The target is a bacterial Fe-S hydro-lyase tartrate dehydratase beta-type catalytic domain-containing protein: MNNFLKLKIGDEILLNGAVFTLRDRAHLFLLKNEFPKIRNSIIFHCGPLLAGDEIISAGPTTSARFNSYTPELIEKYSIRAIIGKGGMDDNVLKKMRGKVVYFSAIGGAGALYAKCMKVIHVYKRVFGMAEAIWELEVKDFPVIVTMDAWGNSLHKEILEQSFLQSL

The starting design is a 73-residue minibinder: SKAAEYRHQAASLLYDEARGKELVKKFAEKVADDDDDDDDEDAVALKVLRQPIRKLTKLVKLFRRERRREERQ

Backbone model:
């Protein structure tokens, strides 16, 4: 199991291994129920589009939608990393410290990202295709660290620099 | 300032999905024009996806370096 905790904002990597997709219904389910398979895993903020077993599109969705769920989810399941877009808030950043790295993927590239992944399993398919928990194997999945386990957030630094420039 | 310019460009790639789509299309067209029929589709997809990530990585490093320089001033 690779140690992401040494990564810093600005580091790019190619991810390999299993990730679990989570949107709104999946987050709620995980908070109210036990789902041991997701322990020590990588979460991907994504509602994929599939045809049968073939992934047609699997790009990131906006992570800020999940700010309220994520501190508890990190603690409950010992989440190792989060993949999304747009970053997450300070409450999430605080909980990430020493535990979690957040990777940004490029929005609008879902069809290309689908080429890097295949379905291992699906859970809670009754939630609908986009809302189900998809266990995906990713191969050479390109991402950049934009929030690290050291307490740094590129998203926050961008906002602070904008404020300082306006003085 | 240079930090502000790098910040703006980085923010565009991080937050503007339309800009991300535009760049991915441009890189995909460039790779297809230079590509022959022997290239693996997965290798082509990786090549295309890596470009906006590499661009963002460079912008982040430049932004952080220039911000630190300006803070020392």
């Amino acid at each position: 199991m690779n140690n992401f905790l040494k990564l810093k904002i600005g580091d790019e990597i190619l991810l390999n291994g299993a990730v679990f997709t989570l949107r709104d219904r999946a987050h709620l389910f995980l908070l109210k129920n036990e789902f041991p398979k997701i322990r020590n895993s990588i979460i991907f903020h994504c509602g994929p589009l599939l045809a049968g077993d073939e992934i047609i599109s699997a790009g990131p969705t906006t992570s800020a939608r999940f700010n309220s769920y994520t501190p508890e989810l990190i603690e409950k399941y010992s989440i190792r990393a989060i993949i999304g877009k747009g970053g997450m808030d300070d409450n999430v950043l605080k909980k990430m410290r020493g535990k979690v790295v957040y990777f940004s993927a490029i929005g609008g590239a879902g069809a290309l990202y689908a080429k890097c992944m295949k379905v291992i399993h699906v859970y809670k398919r009754v939630f609908g295709m986009a809302e189900a928990i998809w266990e995906l194997e990713v191969k050479d999945f390109p991402v950049i660290v934009t929030m690290d386990a050291w307490g740094n957030s590129l998203h926050k630094e961008i906002l602070e620099q904008s404020f300082l420039q306006s003085l | 300032s240079k930090a502000a310019e790098y910040r703006h460009q980085a923010a565009s790639l991080l937050y503007d999905e339309a800009r991300g789509k535009e760049l991915v299309k441009k890189f995909a067209e460039k790779v297809a024009d230079d590509d022959d029929d022997d290239d693996d589709e997965d290798a082509v997809a990786l090549k295309v996806l890596r470009q906006p990530i590499r661009k963002l990585t460079k912008l982040v490093k430049l932004f952080r370096r220039e911000r630190r320089r300006e803070e020392r001033q």

The site combines hydrophobic target residues (I106, L112, P142, I144, L154) with charged ones (E12, K85, K115, E157). All structures and binding outcomes here are computed, and none comes from an experiment. Each step mutates the template, the best binder so far.

## Step 1: R67M

Problem: Binder R67 forms a salt bridge with target E157. How does R67M fare?

Solution: It comes out about level in the prediction, so the template stays. M67 rests against target Q161, which may offset the lost bridge.

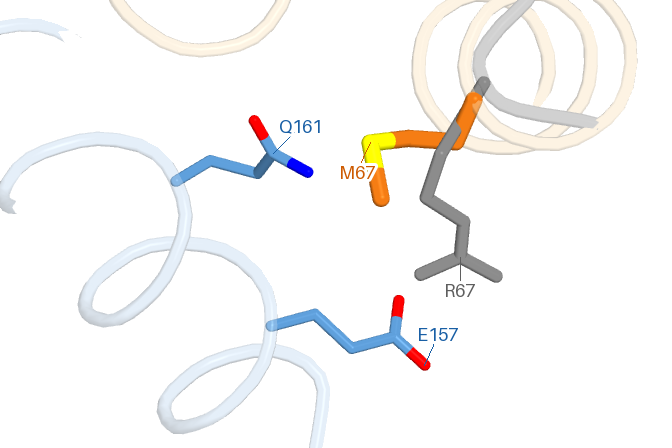
R67M near target E157 and Q161, with the old side chain gray, the new one orange and target residues blue. Here and below, any dashes link polar atoms that lie close in one sampled model; the text follows the consensus of the predictions, so the two can differ.

## Step 2: R50Y and I53N

Problem: Binder R50 pairs with target E12 and touches L14 and P142, while binder I53 nestles among target E12, I106 and P142 to I144. What do R50Y and I53N do?

Solution: They are computed to be strongly unfavorable, and no reliable complex emerges. Polar asparagine may suit this largely hydrophobic patch poorly, though either mutation could be responsible.

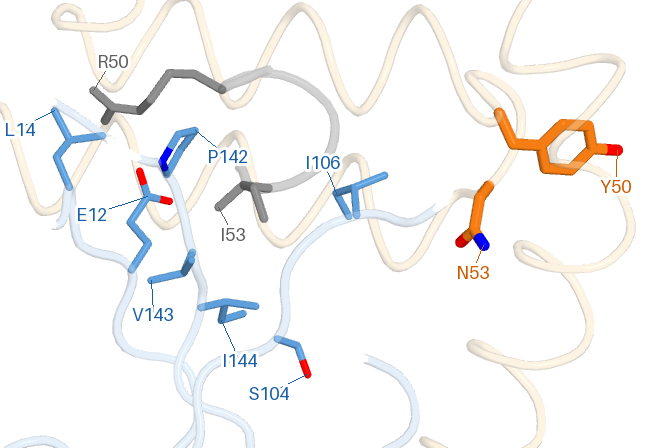
R50Y and I53N overlaid on the template's pose, near target E12, I106 and P142.

## Step 3: I53V

Problem: Binder I53 reaches target I106 and P142 to I144. Does shortening it with I53V matter?

Solution: The mutation is computed to be roughly neutral and is not kept. V53 loses target I144, and binder R50 its bridge to target E12, but the remaining hydrophobic contacts apparently suffice.

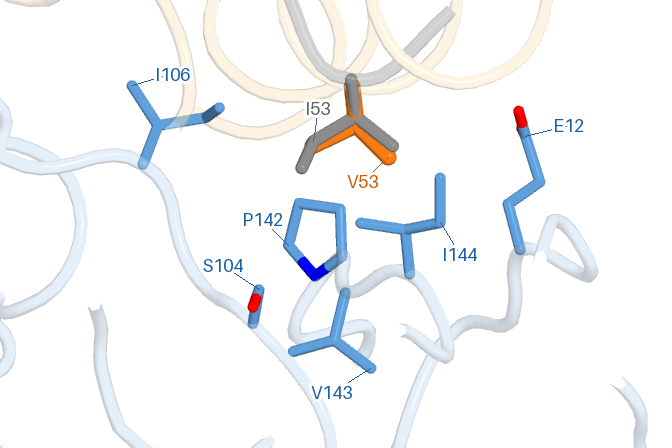
I53V among target I106, P142, V143 and I144.

## Step 4: F63L and R64F

Problem: Binder F63 lies against target L154, E157 and Q161, and binder R64 touches target I9 and pairs with E157. What follows from F63L with R64F?

Solution: The pair comes out behind in the prediction. L63 only grazes target L154, and F64 finds no lasting partner, suggesting a cost in packing, charge pairing or both.

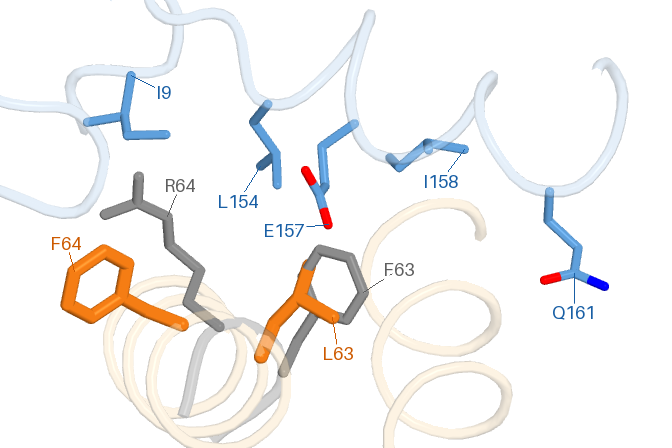
F63L and R64F near target I9, L154 and E157.

## Step 5: R7H and R50K

Problem: In the binder's first helix, R7 lies along target I158, Q161 and S162; in its third, R50 pairs with target E12. How do R7H and R50K fare?

Solution: They fall far behind in the prediction, with no dependable placement. Arginine's reach may matter at either position.

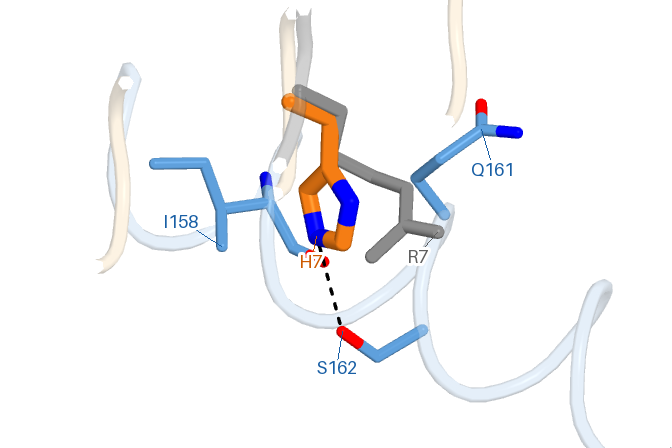
R7H near target I158, Q161 and S162.

## Step 6: L49F and R50L

Problem: Binder L49 sits against target L112, Y113 and P142, and binder R50 bridges to target E12. What about L49F with R50L?

Solution: This combination is computed to be highly unfavorable, and its binding mode is uncertain. Crowding by the ring and loss of charge are both plausible causes.

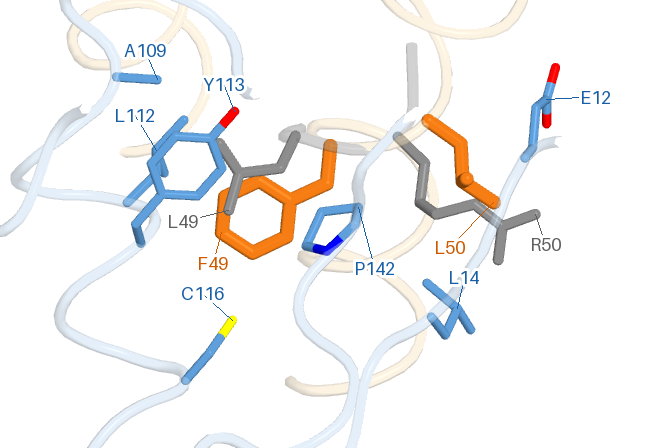
L49F and R50L near target E12, L112, Y113 and P142.

## Step 7: E17D and F27Y

Problem: In the binder's second helix, E17 pairs with target K85 and touches G107 and G108, while binder F27 has no regular partner. What do E17D and F27Y bring?

Solution: They come out ahead in the prediction, and both enter the template. D17 keeps the same partners and Y27 gains none, so the contacts leave the gain unexplained.

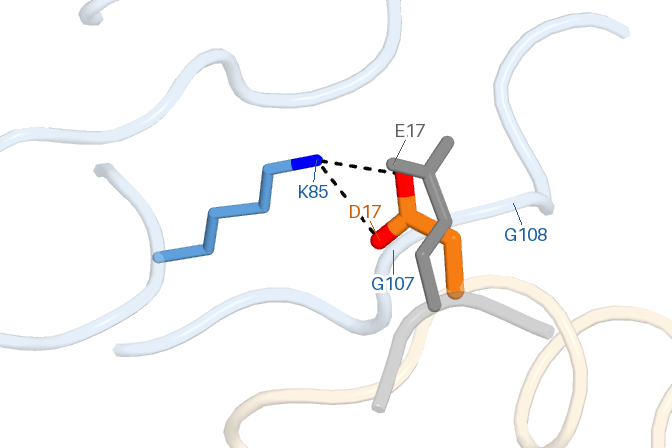
E17D beside target K85, G107 and G108.

## Step 8: L14N and F63Y

Problem: Binder L14 touches target L154 and H155, and binder F63 meets the same helix from L154 to Q161. How do L14N and F63Y compare?

Solution: The variant lands far behind in the prediction and cannot be placed with confidence. Both mutations add polarity near target L154, which may disrupt hydrophobic packing.

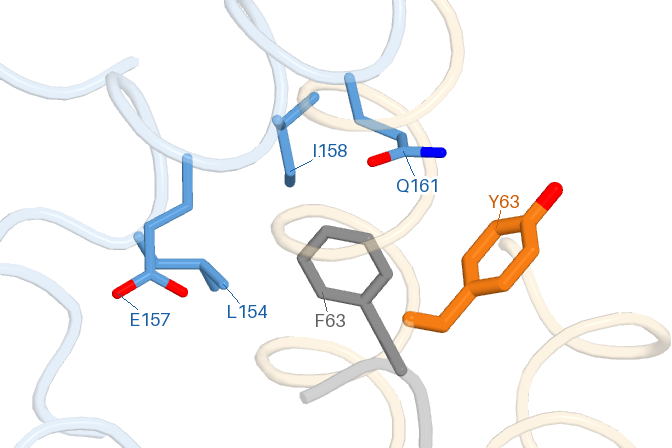
F63Y overlaid on the template's pose, near target L154, E157, I158 and Q161.

## Step 9: T57P and V60I

Problem: Binder T57 brushes target G10, E12 and I144, and binder V60 meets target L154. What happens with T57P and V60I?

Solution: They are computed to be very unfavorable, leaving no trustworthy pose. Proline probably distorts the third helix, although its effect is not isolated.

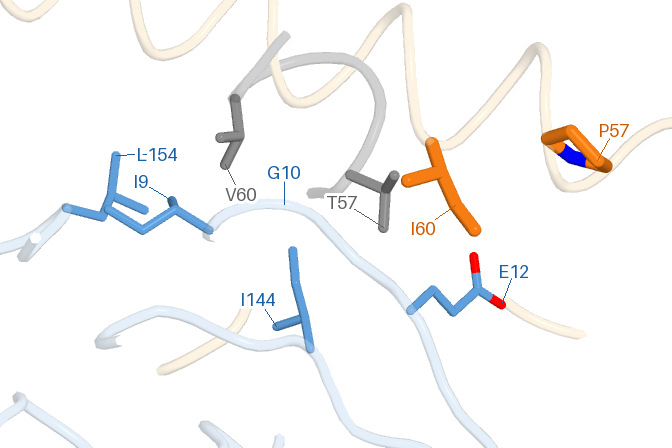
T57P and V60I overlaid on the template's pose, near target E12, I144 and L154.

## Step 10: L49Y and R50M

Problem: Binder L49 contacts target L112, Y113 and P142, and binder R50 rests on target L14 and P142. Where do L49Y and R50M land?

Solution: They come out far behind in the prediction. Both keep those partners, but binder E41 and A45 lose their interactions with target K115, and binder L14 leaves target H155. The larger ring may shift the binder, though methionine could contribute.

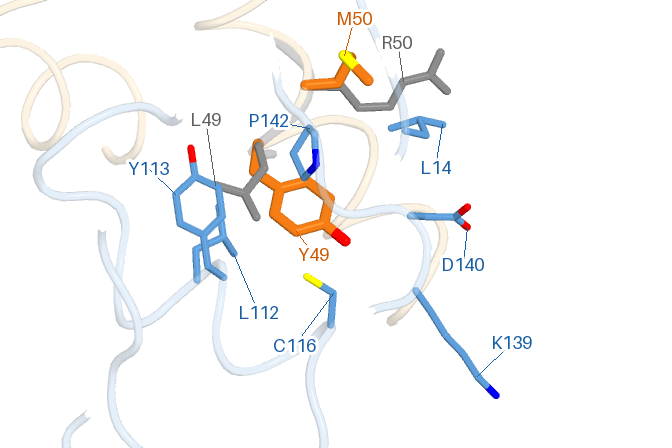
L49Y and R50M near target L14, L112, Y113 and P142.

## Step 11: L13I

Problem: Binder L13, in the first helix, only skims target I106. Does L13I make a difference?

Solution: It is computed to be favorable and joins the template. I13 touches target I106 just as lightly, so the contacts offer no explanation.

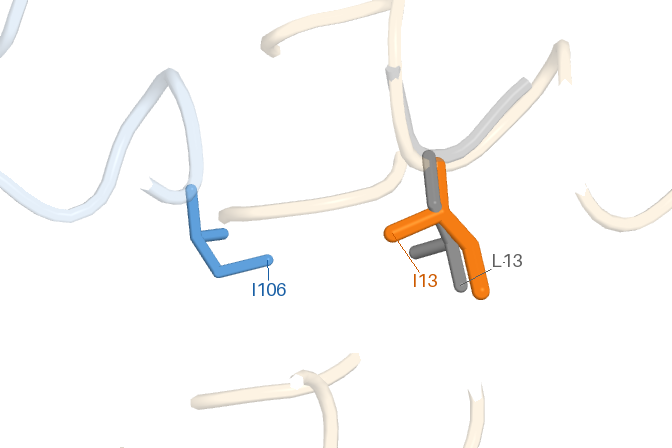
L13I beside target I106.

## Step 12: D42L and P52F

Problem: Binder D42 grazes target K115, and binder P52 sits on target I106. What results from D42L with P52F?

Solution: The prediction puts them behind. L42 reaches target C116 and F52 retains target I106, but binder L14 loses target L154 and binder R50 its bridge to target E12. The new side chains may reseat the binder at a cost elsewhere.

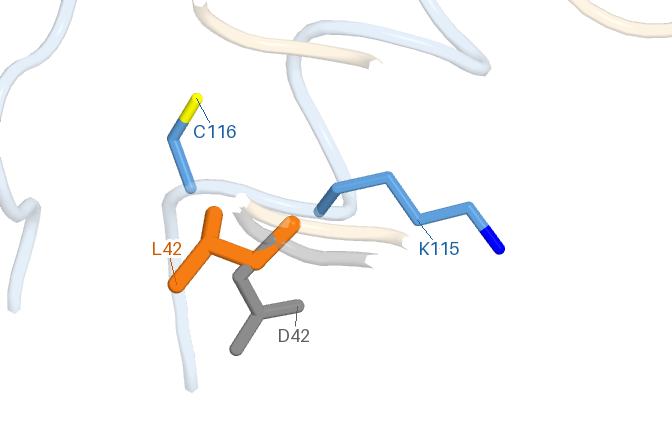
D42L near target K115 and C116.

## Step 13: T57V and L62N

Problem: Binder T57 now hydrogen-bonds to target E12 and the G10 backbone, while binder L62 makes no lasting contact. How do T57V and L62N fare?

Solution: Together they come out ahead in the prediction and are carried forward. V57 trades the hydrogen bonds for packing against target E12 and I144, and N62 stays off the interface. A methyl may suit this spot better than a hydroxyl, but neither mutation is tested alone.

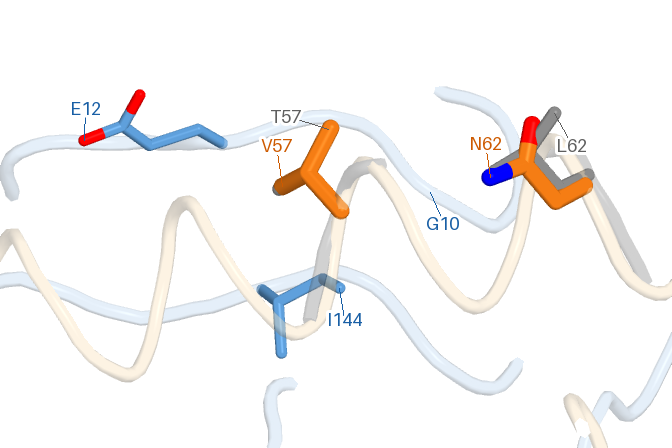
T57V and L62N, shown with target G10, E12 and I144.

## Step 14: D16G

Problem: Binder D16 lies in a loop, without a consistent target partner. What does D16G do?

Solution: It is computed to be strongly unfavorable. G16 brushes target K85, but binder D17 loses its bridge to that lysine, and binder Y15 its hydrogen bond to target H155 and contact with I158. Glycine may loosen the loop that positions both neighbors.

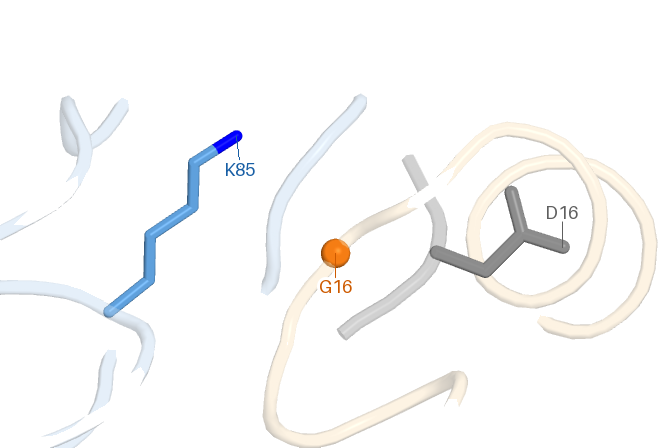
D16G near target K85.

## Step 15: L49M and F63M

Problem: Binder L49 touches target L112, Y113 and P142, and binder F63 spans target L154, E157, I158 and Q161. What comes of L49M and F63M?

Solution: The variant comes out behind in the prediction. M49 adds target C116, whereas M63 keeps only target E157. Losing the broad aromatic surface is a plausible, unisolated cause.

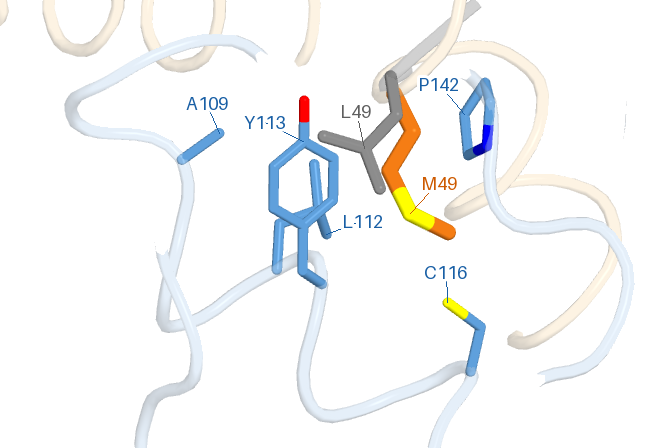
L49M among target L112, Y113, C116 and P142.

## Step 16: V48Y and R54V

Problem: Binder V48 touches target L112, and binder R54 pairs with target E12. How do V48Y and R54V compare?

Solution: They trail far behind in the prediction. Y48 still meets target L112, but V54 cannot form the bridge. Binder Y15 and D17 also lose their bonds to target H155 and K85, suggesting a wider shift that new loop contacts fail to offset.

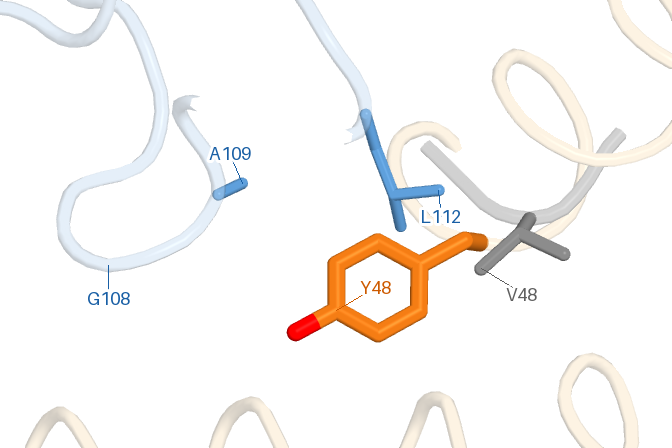
V48Y near target G108, A109 and L112.

## Step 17: K2L and L46K

Problem: Binder K2 has no stable target contact, and binder L46 lies against target L14 and D140. What is the effect of K2L with L46K?

Solution: The pair is computed to be unfavorable. K46 gains a salt bridge with target D140 but leaves target L14, and contacts along target H155 to I158 thin out. The bridge may not repay the lost packing.

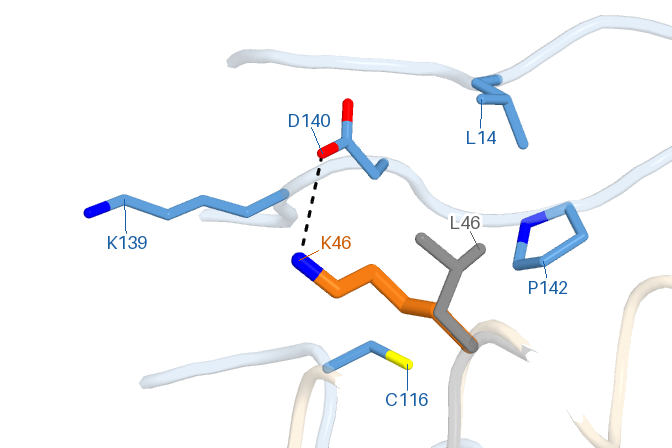
L46K near target L14 and D140.

## Step 18: A4E and R7D

Problem: Binder A4 skims target Q161 and Q165, while binder R7 touches target I158 and S162 and hydrogen-bonds to Q161. What about A4E and R7D?

Solution: They are computed to be sharply unfavorable. E4 meets target Q165 and D7 hydrogen-bonds to target S162, but binder Y15, E41 and F63 lose some packing. Added negative charge may sit poorly beside the helix carrying target E157.

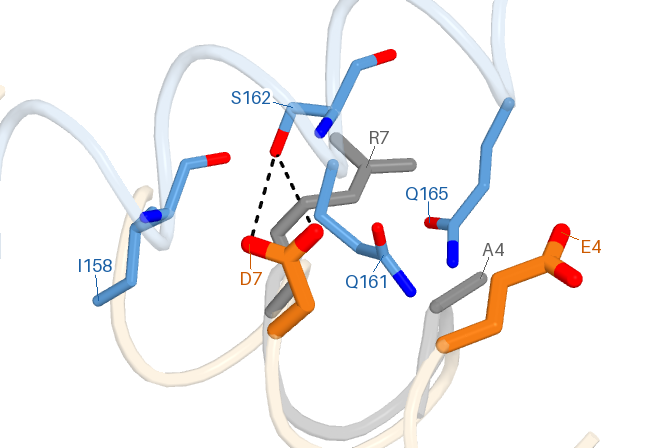
A4E and R7D near target I158, Q161, S162 and Q165.

## Step 19: L46K and R64M

Problem: Binder L46 contacts target L14 and D140, and binder R64 pairs with target E157. How does L46K fare with R64M?

Solution: This variant comes out behind in the prediction. K46 hydrogen-bonds to the target K139 backbone but again leaves target L14, and M64 merely brushes target I9. Lost leucine packing or the missing bridge could explain it.

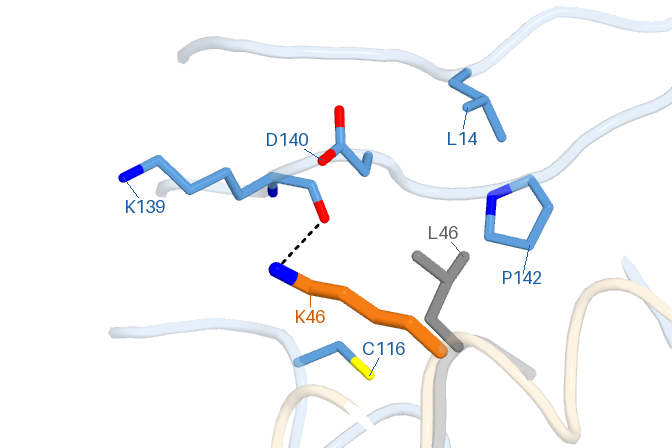
L46K near target L14, C116, K139 and D140.

## The final design

The best design carries L13I, E17D, F27Y, T57V and L62N, and comes out far ahead of the start in the prediction: SKAAEYRHQAASILYDDARGKELVKKYAEKVADDDDDDDDEDAVALKVLRQPIRKLVKLVKNFRRERRREERQ

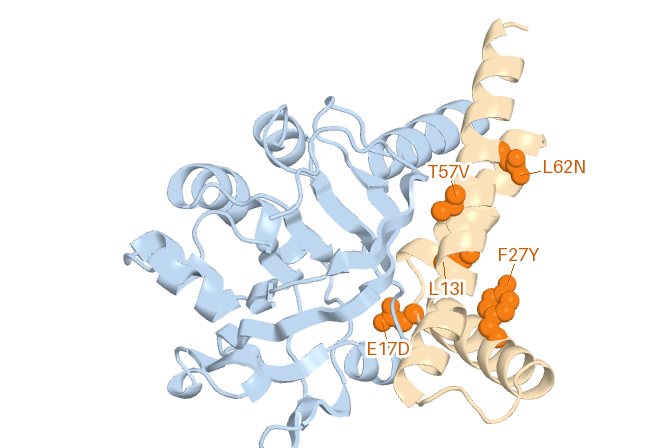
The final complex, with the target pale blue, the binder pale orange and the mutated side chains as orange spheres.

## What this target wants

The predictions favor a third helix with a mostly aliphatic face: binder L46, V48, L49, I53, V57 and V60 cover target L14, L112, P142, I144 and L154. Valine is tolerated at binder position 53, and phenylalanine appears preferred at 63, though its replacements always accompany another mutation.

Around this face, the favored design pairs charges: binder D17 with target K85, binder E41 with target K115, binder R50 and R54 with target E12, and binder R64 and the more dispensable R67 with target E157. Binder R7 and Y15 hydrogen-bond to target Q161 and H155. Binder I13, Y27 and N62 accompany predicted gains despite little or no contact.

The clearest predicted liability is glycine at binder position 16. Paired mutations also argue, less directly, against replacing binder R50, and against aromatic rings at 48 or 49, asparagine at 14 or 53, lysine at 46, proline at 57 and acids at 4 and 7.